The binder covers a patch of loops and a short helical stretch on a bacterial thioredoxin-like fold domain-containing protein. This surface combines small side chains and exposed backbone with several charged residues.

Target sequence: MAQRHIEVFTTGCPGCEPAVNLVHEMAGPNCQVVVRDLRSNGDATAKAAEYGITRVPAVVVDGRVAECCTGAHGPTREGLSAAGVGRC

Starting design, an 84-residue minibinder: SLIKEFKEYVKEIRKKLPEYLKEAKKVGLEEDFEDMKYNFEKIVDELERLIKEGDVDEEYFKMEFRLAKVFVRGFEVKLKRKLN

Computed backbone of the complex, before any changes:
Amino acid sequence: MAQRHIEVFTTGCPGCEPAVNLVHEMAGPNCQVVVRDLRSNGDATAKAAEYGITRVPAVVVDGRVAECCTGAHGPTREGLSAAGVGRC
Amino acid sequence: SLIKEFKEYVKEIRKKLPEYLKEAKKVGLEEDFEDMKYNFEKIVDELERLIKEGDVDEEYFKMEFRLAKVFVRGFEVKLKRKLN
């Protein structure tokens, strides 16, 4: 079982793809990365609402929204590292 | 009906927006409110256009309606946490 759980919320738009790709690139073999597409998955919408997500792409690490990596600026390698992506 | 449910929801949420903004300002969630409002209204405008044009695909409409609710609910959850 992965020791760190990373959720990437997306609407599947081209603007979200770089964030998804970067998270996958930085995830180690022990990180569990789940992409939650809000347009295709009802469970994703319930989790997004529960996390208080108001904008995508959004990154959640072990149940905590990585505010550095959510919104208009999108995730950066530095922000994802600080949030724990790659330290699984 | 789905369209009737959507119209009632939009009317209800739009009535709440001034109160949501006022409360957001009190607890530092103004940016979150603007994000929610932008995403909500963008989806609503699209769906209202589809209704007017008579081009409503039920599955697509349900999906977009659900997405609009997600952004509103996300803001409401964040606000509730800050108020209590």

Binder helix 2 lies against the target loop bearing Thr54 and Arg55. Helix 3 runs from target Leu38 and Arg39, past Thr45 and Ala49, to Glu50 and Glu67. All structures and binding outcomes here are computed, not measured.

## Trial 1: G74F

Carrying G74F, the modelled complex appears less stable than that of the starting design, which is kept. Binder Gly74, on helix 3, lightly brushes target Ala49, Gly52, Ile53 and Thr54. The variant cannot be placed reliably, suggesting that a phenyl ring lacks room where the helix passes so close.

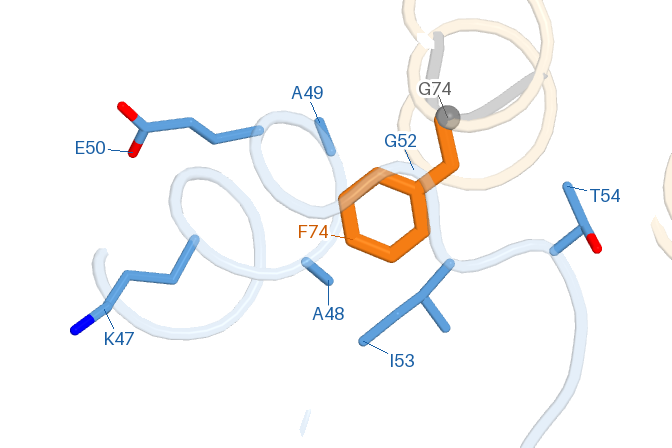
G74F laid onto the earlier design's pose, with the old side chain gray, the new one orange and target residues, including Ala49, Gly52 and Thr54, blue. Throughout, dashed lines are the polar contacts of just the one model drawn; the text counts only contacts that most of the models share.

## Trial 2: R73V

The predicted interface with R73V is about as good as the starting one, and the mutation is not adopted. Arginine and valine at this helix 3 position both rest against target Ala49, so the contact probably needs only aliphatic carbons and no charge.

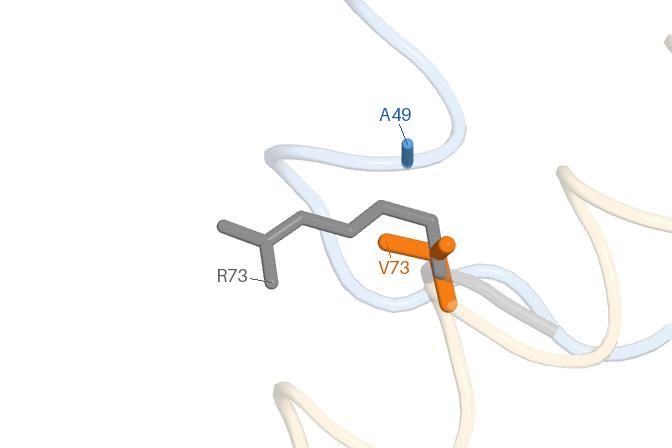
R73V beside target Ala49.

## Trial 3: F71M

With F71M in place, the binder is predicted to underperform the starting design. Binder Phe71, on helix 3, lies against target Thr54, whereas the methionine variant has no dependable binding geometry. A flexible chain may substitute poorly for the rigid ring, and Phe71 stays.

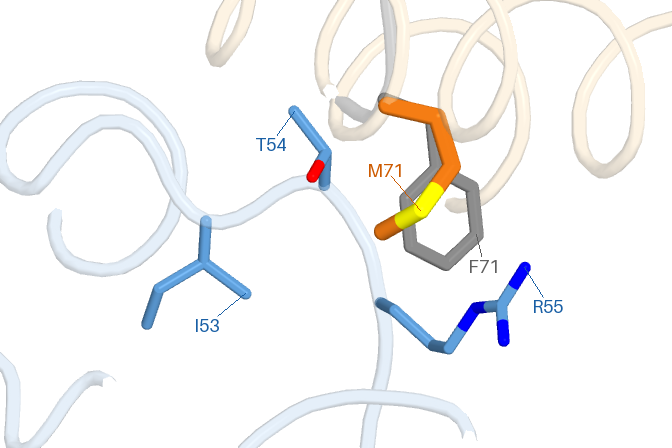
F71M with target Ile53, Thr54 and Arg55.

## Trial 4: V70Y

For V70Y, predicted affinity falls far below that of the starting design, and the mutation is dropped. Binder Val70 meets Thr45 on the target's helix. The variant finds no convincing placement, plausibly because tyrosine is too large to fit between the two helices.

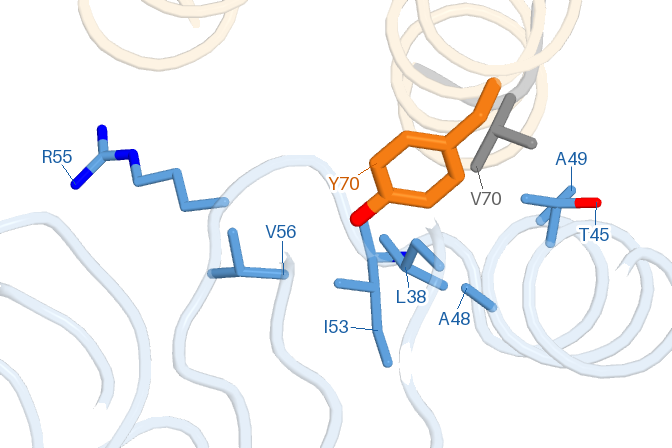
V70Y among target residues including Leu38, Thr45 and Ala48.

## Trial 5: D35N

Introducing D35N increases predicted affinity, making this the best design so far. Binder Asp35, on helix 2, sits against target Thr54 and Arg55 and forms a salt bridge with the latter. Asn35 keeps the packing without the bridge. A neutral amide may cost less to withdraw from water, outweighing the lost ion pair.

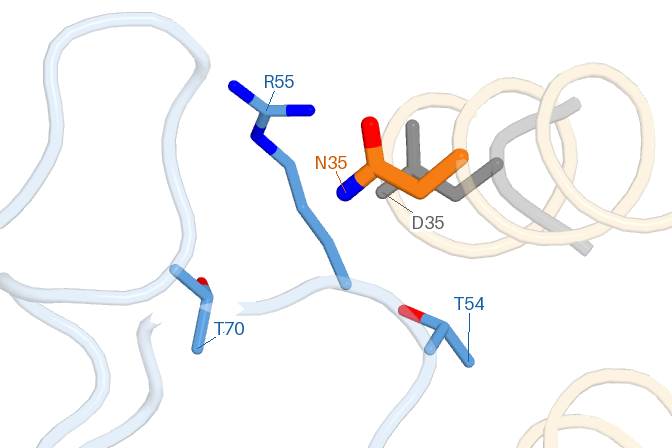
D35N with target Thr54, Arg55 and Thr70.

## Trial 6: D32N+L67V+F71V

With D32N+L67V+F71V, the modelled complex appears far less stable than the best design so far, and the set is discarded. Beforehand, binder Asp32 hydrogen-bonds to target Thr54, binder Leu67 contacts target Leu38 and Arg39, and binder Phe71 contacts target Thr54 and Arg55. The variant's position is uncertain. Shrinking two hydrophobic side chains may hollow out the interface, but no single mutation can be blamed.

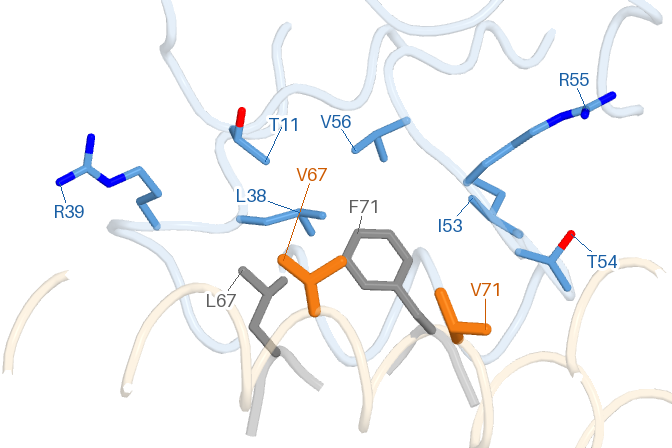
L67V+F71V near target Leu38, Arg39, Thr54 and Arg55.

## Trial 7: K52R

The computed interface with K52R is likely equal to that of the best design so far, which stands. Neither lysine nor arginine at this helix 2 position makes lasting contact with the target, consistent with the neutral result.

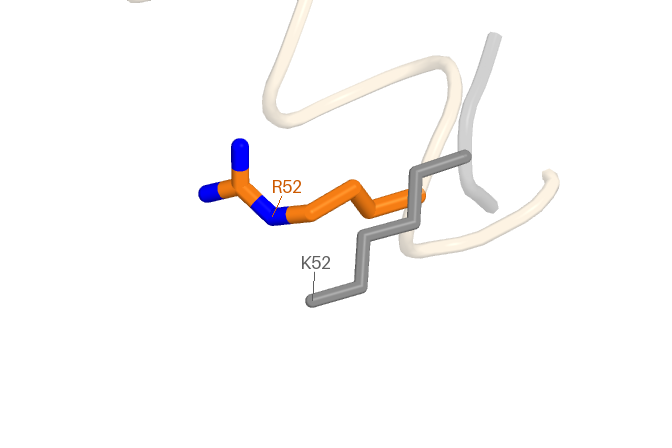
K52R, with no target residue close enough to be drawn.

## Trial 8: L67M

With L67M, the binder is expected to bind less well than the best design so far, so leucine stays. Binder Leu67 rests on target Leu38 and Arg39, while Met67 keeps Arg39 but trades Leu38 for Thr11. A branched side chain may fit this hydrophobic spot better.

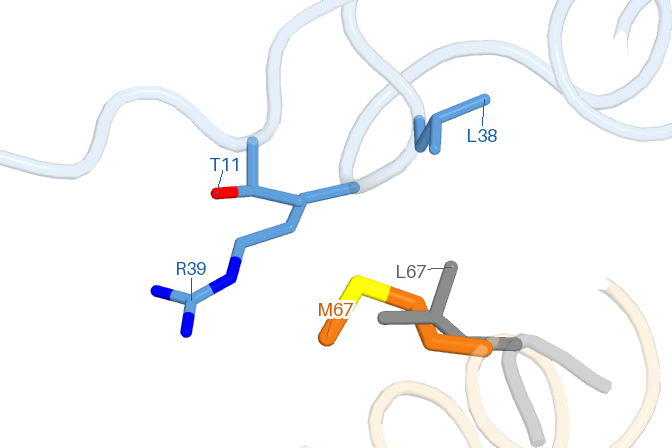
L67M with target Thr11, Leu38 and Arg39.

## Trial 9: G74E

For G74E, predicted affinity is greatly diminished relative to the best design so far, and glycine is retained. The close approach of binder Gly74 to target Ala49 and the Gly52 to Thr54 loop gives way to an unreliable placement. Since phenylalanine also fares poorly, crowding is the likely shared cause, perhaps compounded here by burying a charge.

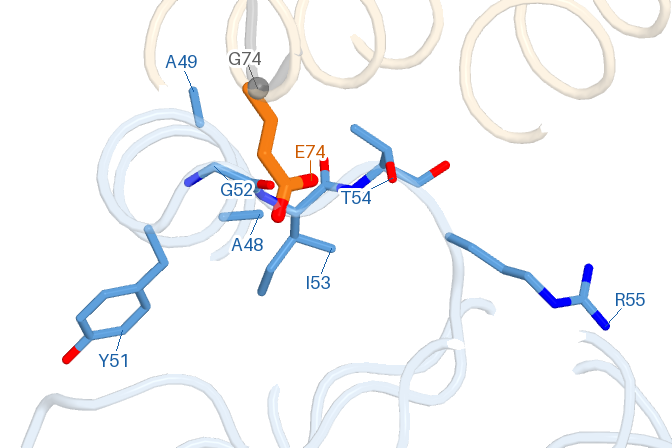
G74E laid onto the earlier design's pose, near target Ala49, Gly52, Ile53 and Thr54.

## Trial 10: N35W+N39E+K78S

Introducing N35W+N39E+K78S sharply lowers predicted affinity against the best design so far, and none is kept. Before the change, binder Asn35 lies against target Thr54 and Arg55, binder Asn39 hydrogen-bonds to the Thr54 backbone, and binder Lys78 pairs with target Glu67. No trustworthy arrangement emerges afterwards. Added bulk, added charge and loss of the lysine could each contribute.

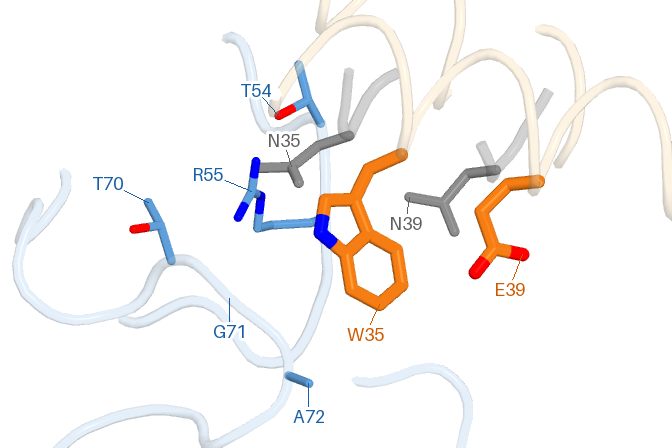
N35W+N39E near target residues including Thr54 and Arg55.

## Trial 11: V77L

Carrying V77L, the modelled complex appears less stable than the best design so far, and valine remains. Binder Val77, on helix 3, grazes target Ala49, Glu50 and Gly52, while Leu77 grazes only the first two. These faint contacts do not explain the decline.

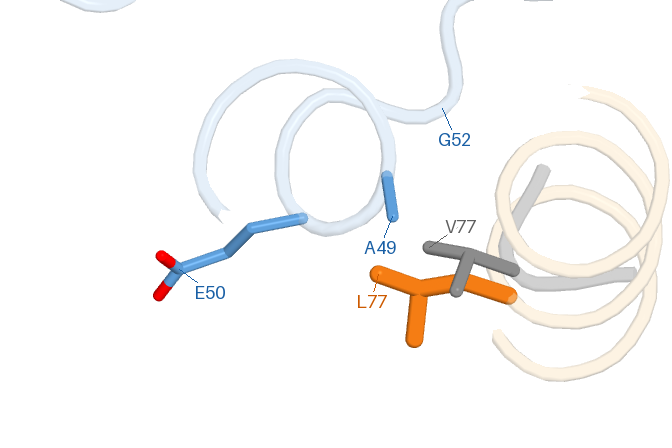
V77L with target Ala49, Glu50 and Gly52.

## Trial 12: E31Q+F71K+K78T

The predicted interface with E31Q+F71K+K78T is far poorer than that of the best design so far, and the set is rejected. Binder Glu31 only skims target Gly71 and Ala72, but binder Phe71 covers target Thr54 and Arg55, and binder Lys78 bridges to target Glu67. The variant's contacts cannot be assigned reliably. Placing a lysine near target Arg55 may be costly, although that effect is not isolated.

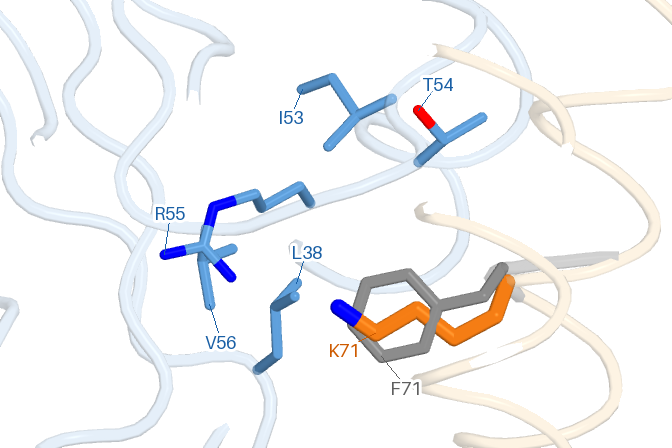
F71K laid onto the earlier design's pose, near target Leu38, Thr54 and Arg55.

## Trial 13: N35D+M36F+R73S

With N35D+M36F+R73S in place, the binder is predicted to trail the best design so far, which is unchanged. Binder Asp35 regains its salt bridge to target Arg55, binder Phe36 contacts target Thr54 as methionine does, and binder Ser73 scarcely reaches target Ala49, where arginine packs. Undoing the gain of trial 5 probably contributes, while the other two effects remain unresolved.

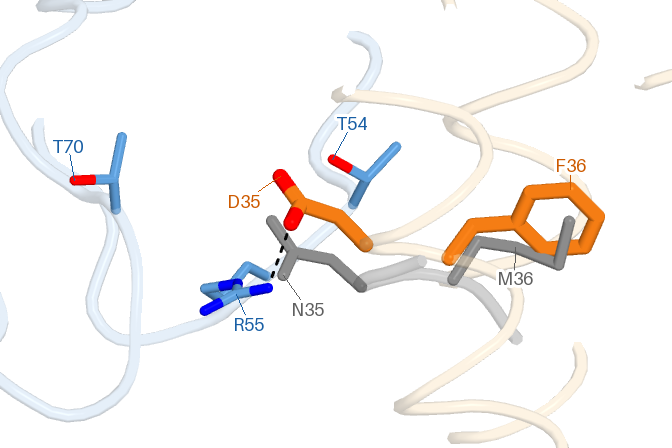
N35D+M36F with target Thr54, Arg55 and Thr70.

## Trial 14: V70T

For V70T, predicted affinity improves over the best design so far, and the mutation is carried forward with D35N. Binder Thr70 sits against target Thr45 just as valine does, so the contacts do not explain the gain. Threonine keeps the compact shape that tyrosine lacks, and its hydroxyl may suit a partly polar surface.

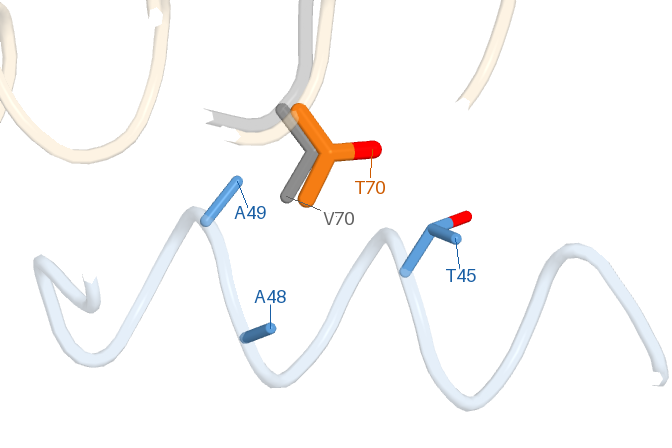
V70T with target Thr45, Ala48 and Ala49.

## Trial 15: N35M+L67V+R81Q

Carrying N35M+L67V+R81Q, the modelled complex appears less stable than the best design so far, and the set is dropped. Binder Met35 keeps target Arg55 but loses Thr54. Binder Leu67 by now contacts target Thr11 and Leu38, of which Val67 reaches only Leu38. Binder Gln81 lacks the hydrogen bond that arginine makes to the target Glu50 backbone.

Elsewhere, binder Phe71 gains contact with target Leu38, but binder Lys78 loses its salt bridge to target Glu67. The decline may reflect these losses together.

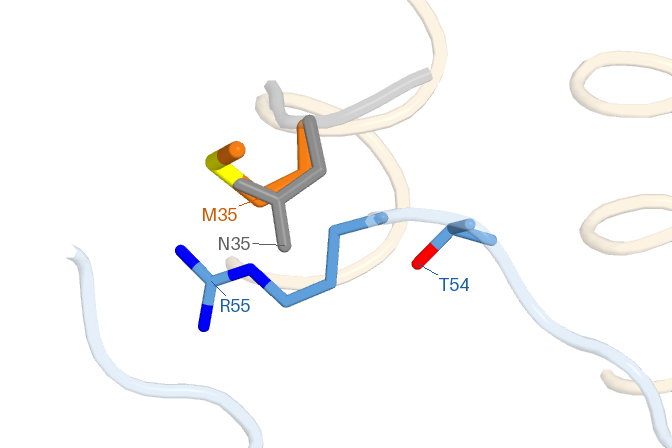
N35M with target Thr54 and Arg55.

## Trial 16: E64W+L67I+K78R

The computed interface with E64W+L67I+K78R is likely better than that of the best design so far, and all three are kept. Binder Trp64 replaces a salt bridge to target Arg39 with packing against Thr11 and Arg39. Binder Ile67 contacts target Leu38 and Arg39 in place of Thr11 and Leu38. Binder Arg78 preserves the bridge to target Glu67 and also lies against target Gly52, hydrogen-bonding to its backbone.

The broad indole ring and the extra hydrogen-bond donors of arginine plausibly help, but the gain belongs to the set.

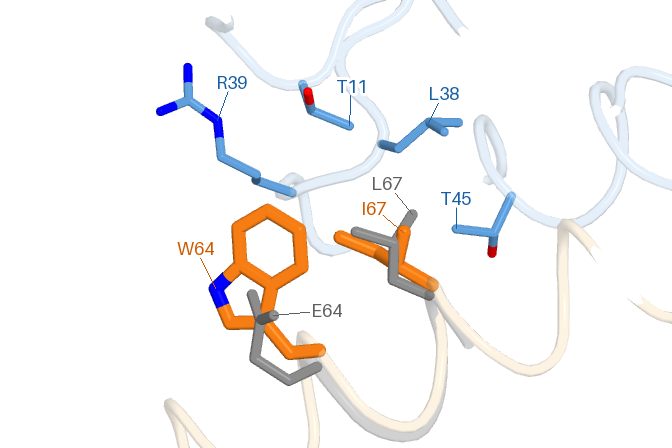
E64W+L67I with target Thr11, Leu38, Arg39 and Thr45.

## The final design

The best design overall carries D35N+E64W+L67I+V70T+K78R. It is predicted to bind far better than the starting design, and its interface is modelled with confidence.

Final sequence: SLIKEFKEYVKEIRKKLPEYLKEAKKVGLEEDFENMKYNFEKIVDELERLIKEGDVDEEYFKMWFRIAKTFVRGFEVRLKRKLN

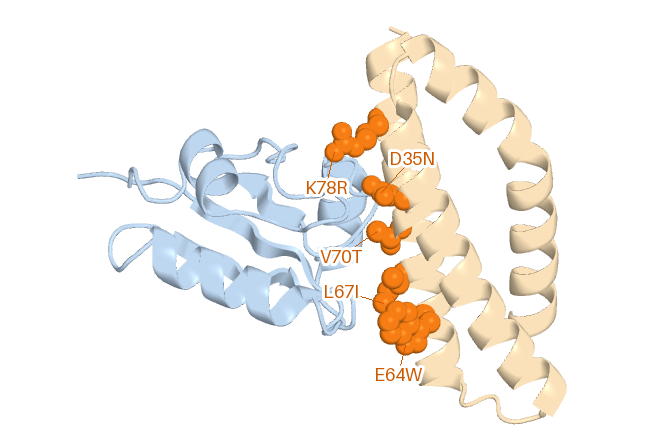
The whole final complex, with the target pale blue, the binder pale orange and the side chains that differ from the start as orange spheres.

## What the target wants from a binder

The predictions favor a hydrophobic face on binder helix 3 centered on Phe71, which in the final design contacts target Leu38 and Ile53 through Val56. Beside it, they favor leucine or isoleucine at binder position 67, against target Leu38 and Arg39. Binder Trp64 extends this face, though it is tested only in combination. Where the helix runs closest to the target, small residues fare best: threonine at 70, glycine at 74 and valine at 77.

Around this core, the favored design has neutral Asn35 against target Thr54 and Arg55. Binder Asn39, Arg66, Arg78 and Arg81 hydrogen-bond to the target backbone at Thr54, Ser40, Gly52 and Glu50, respectively, and the positive charge at binder position 78 pairs with target Glu67. Binder position 73 accepts arginine or valine.

The predictions argue against bulky residues at binder positions 70 and 74, methionine at 67, and removing the ring at 71. They also caution against keeping every salt bridge for its own sake, since the design improves while giving up those to target Arg55 and Arg39.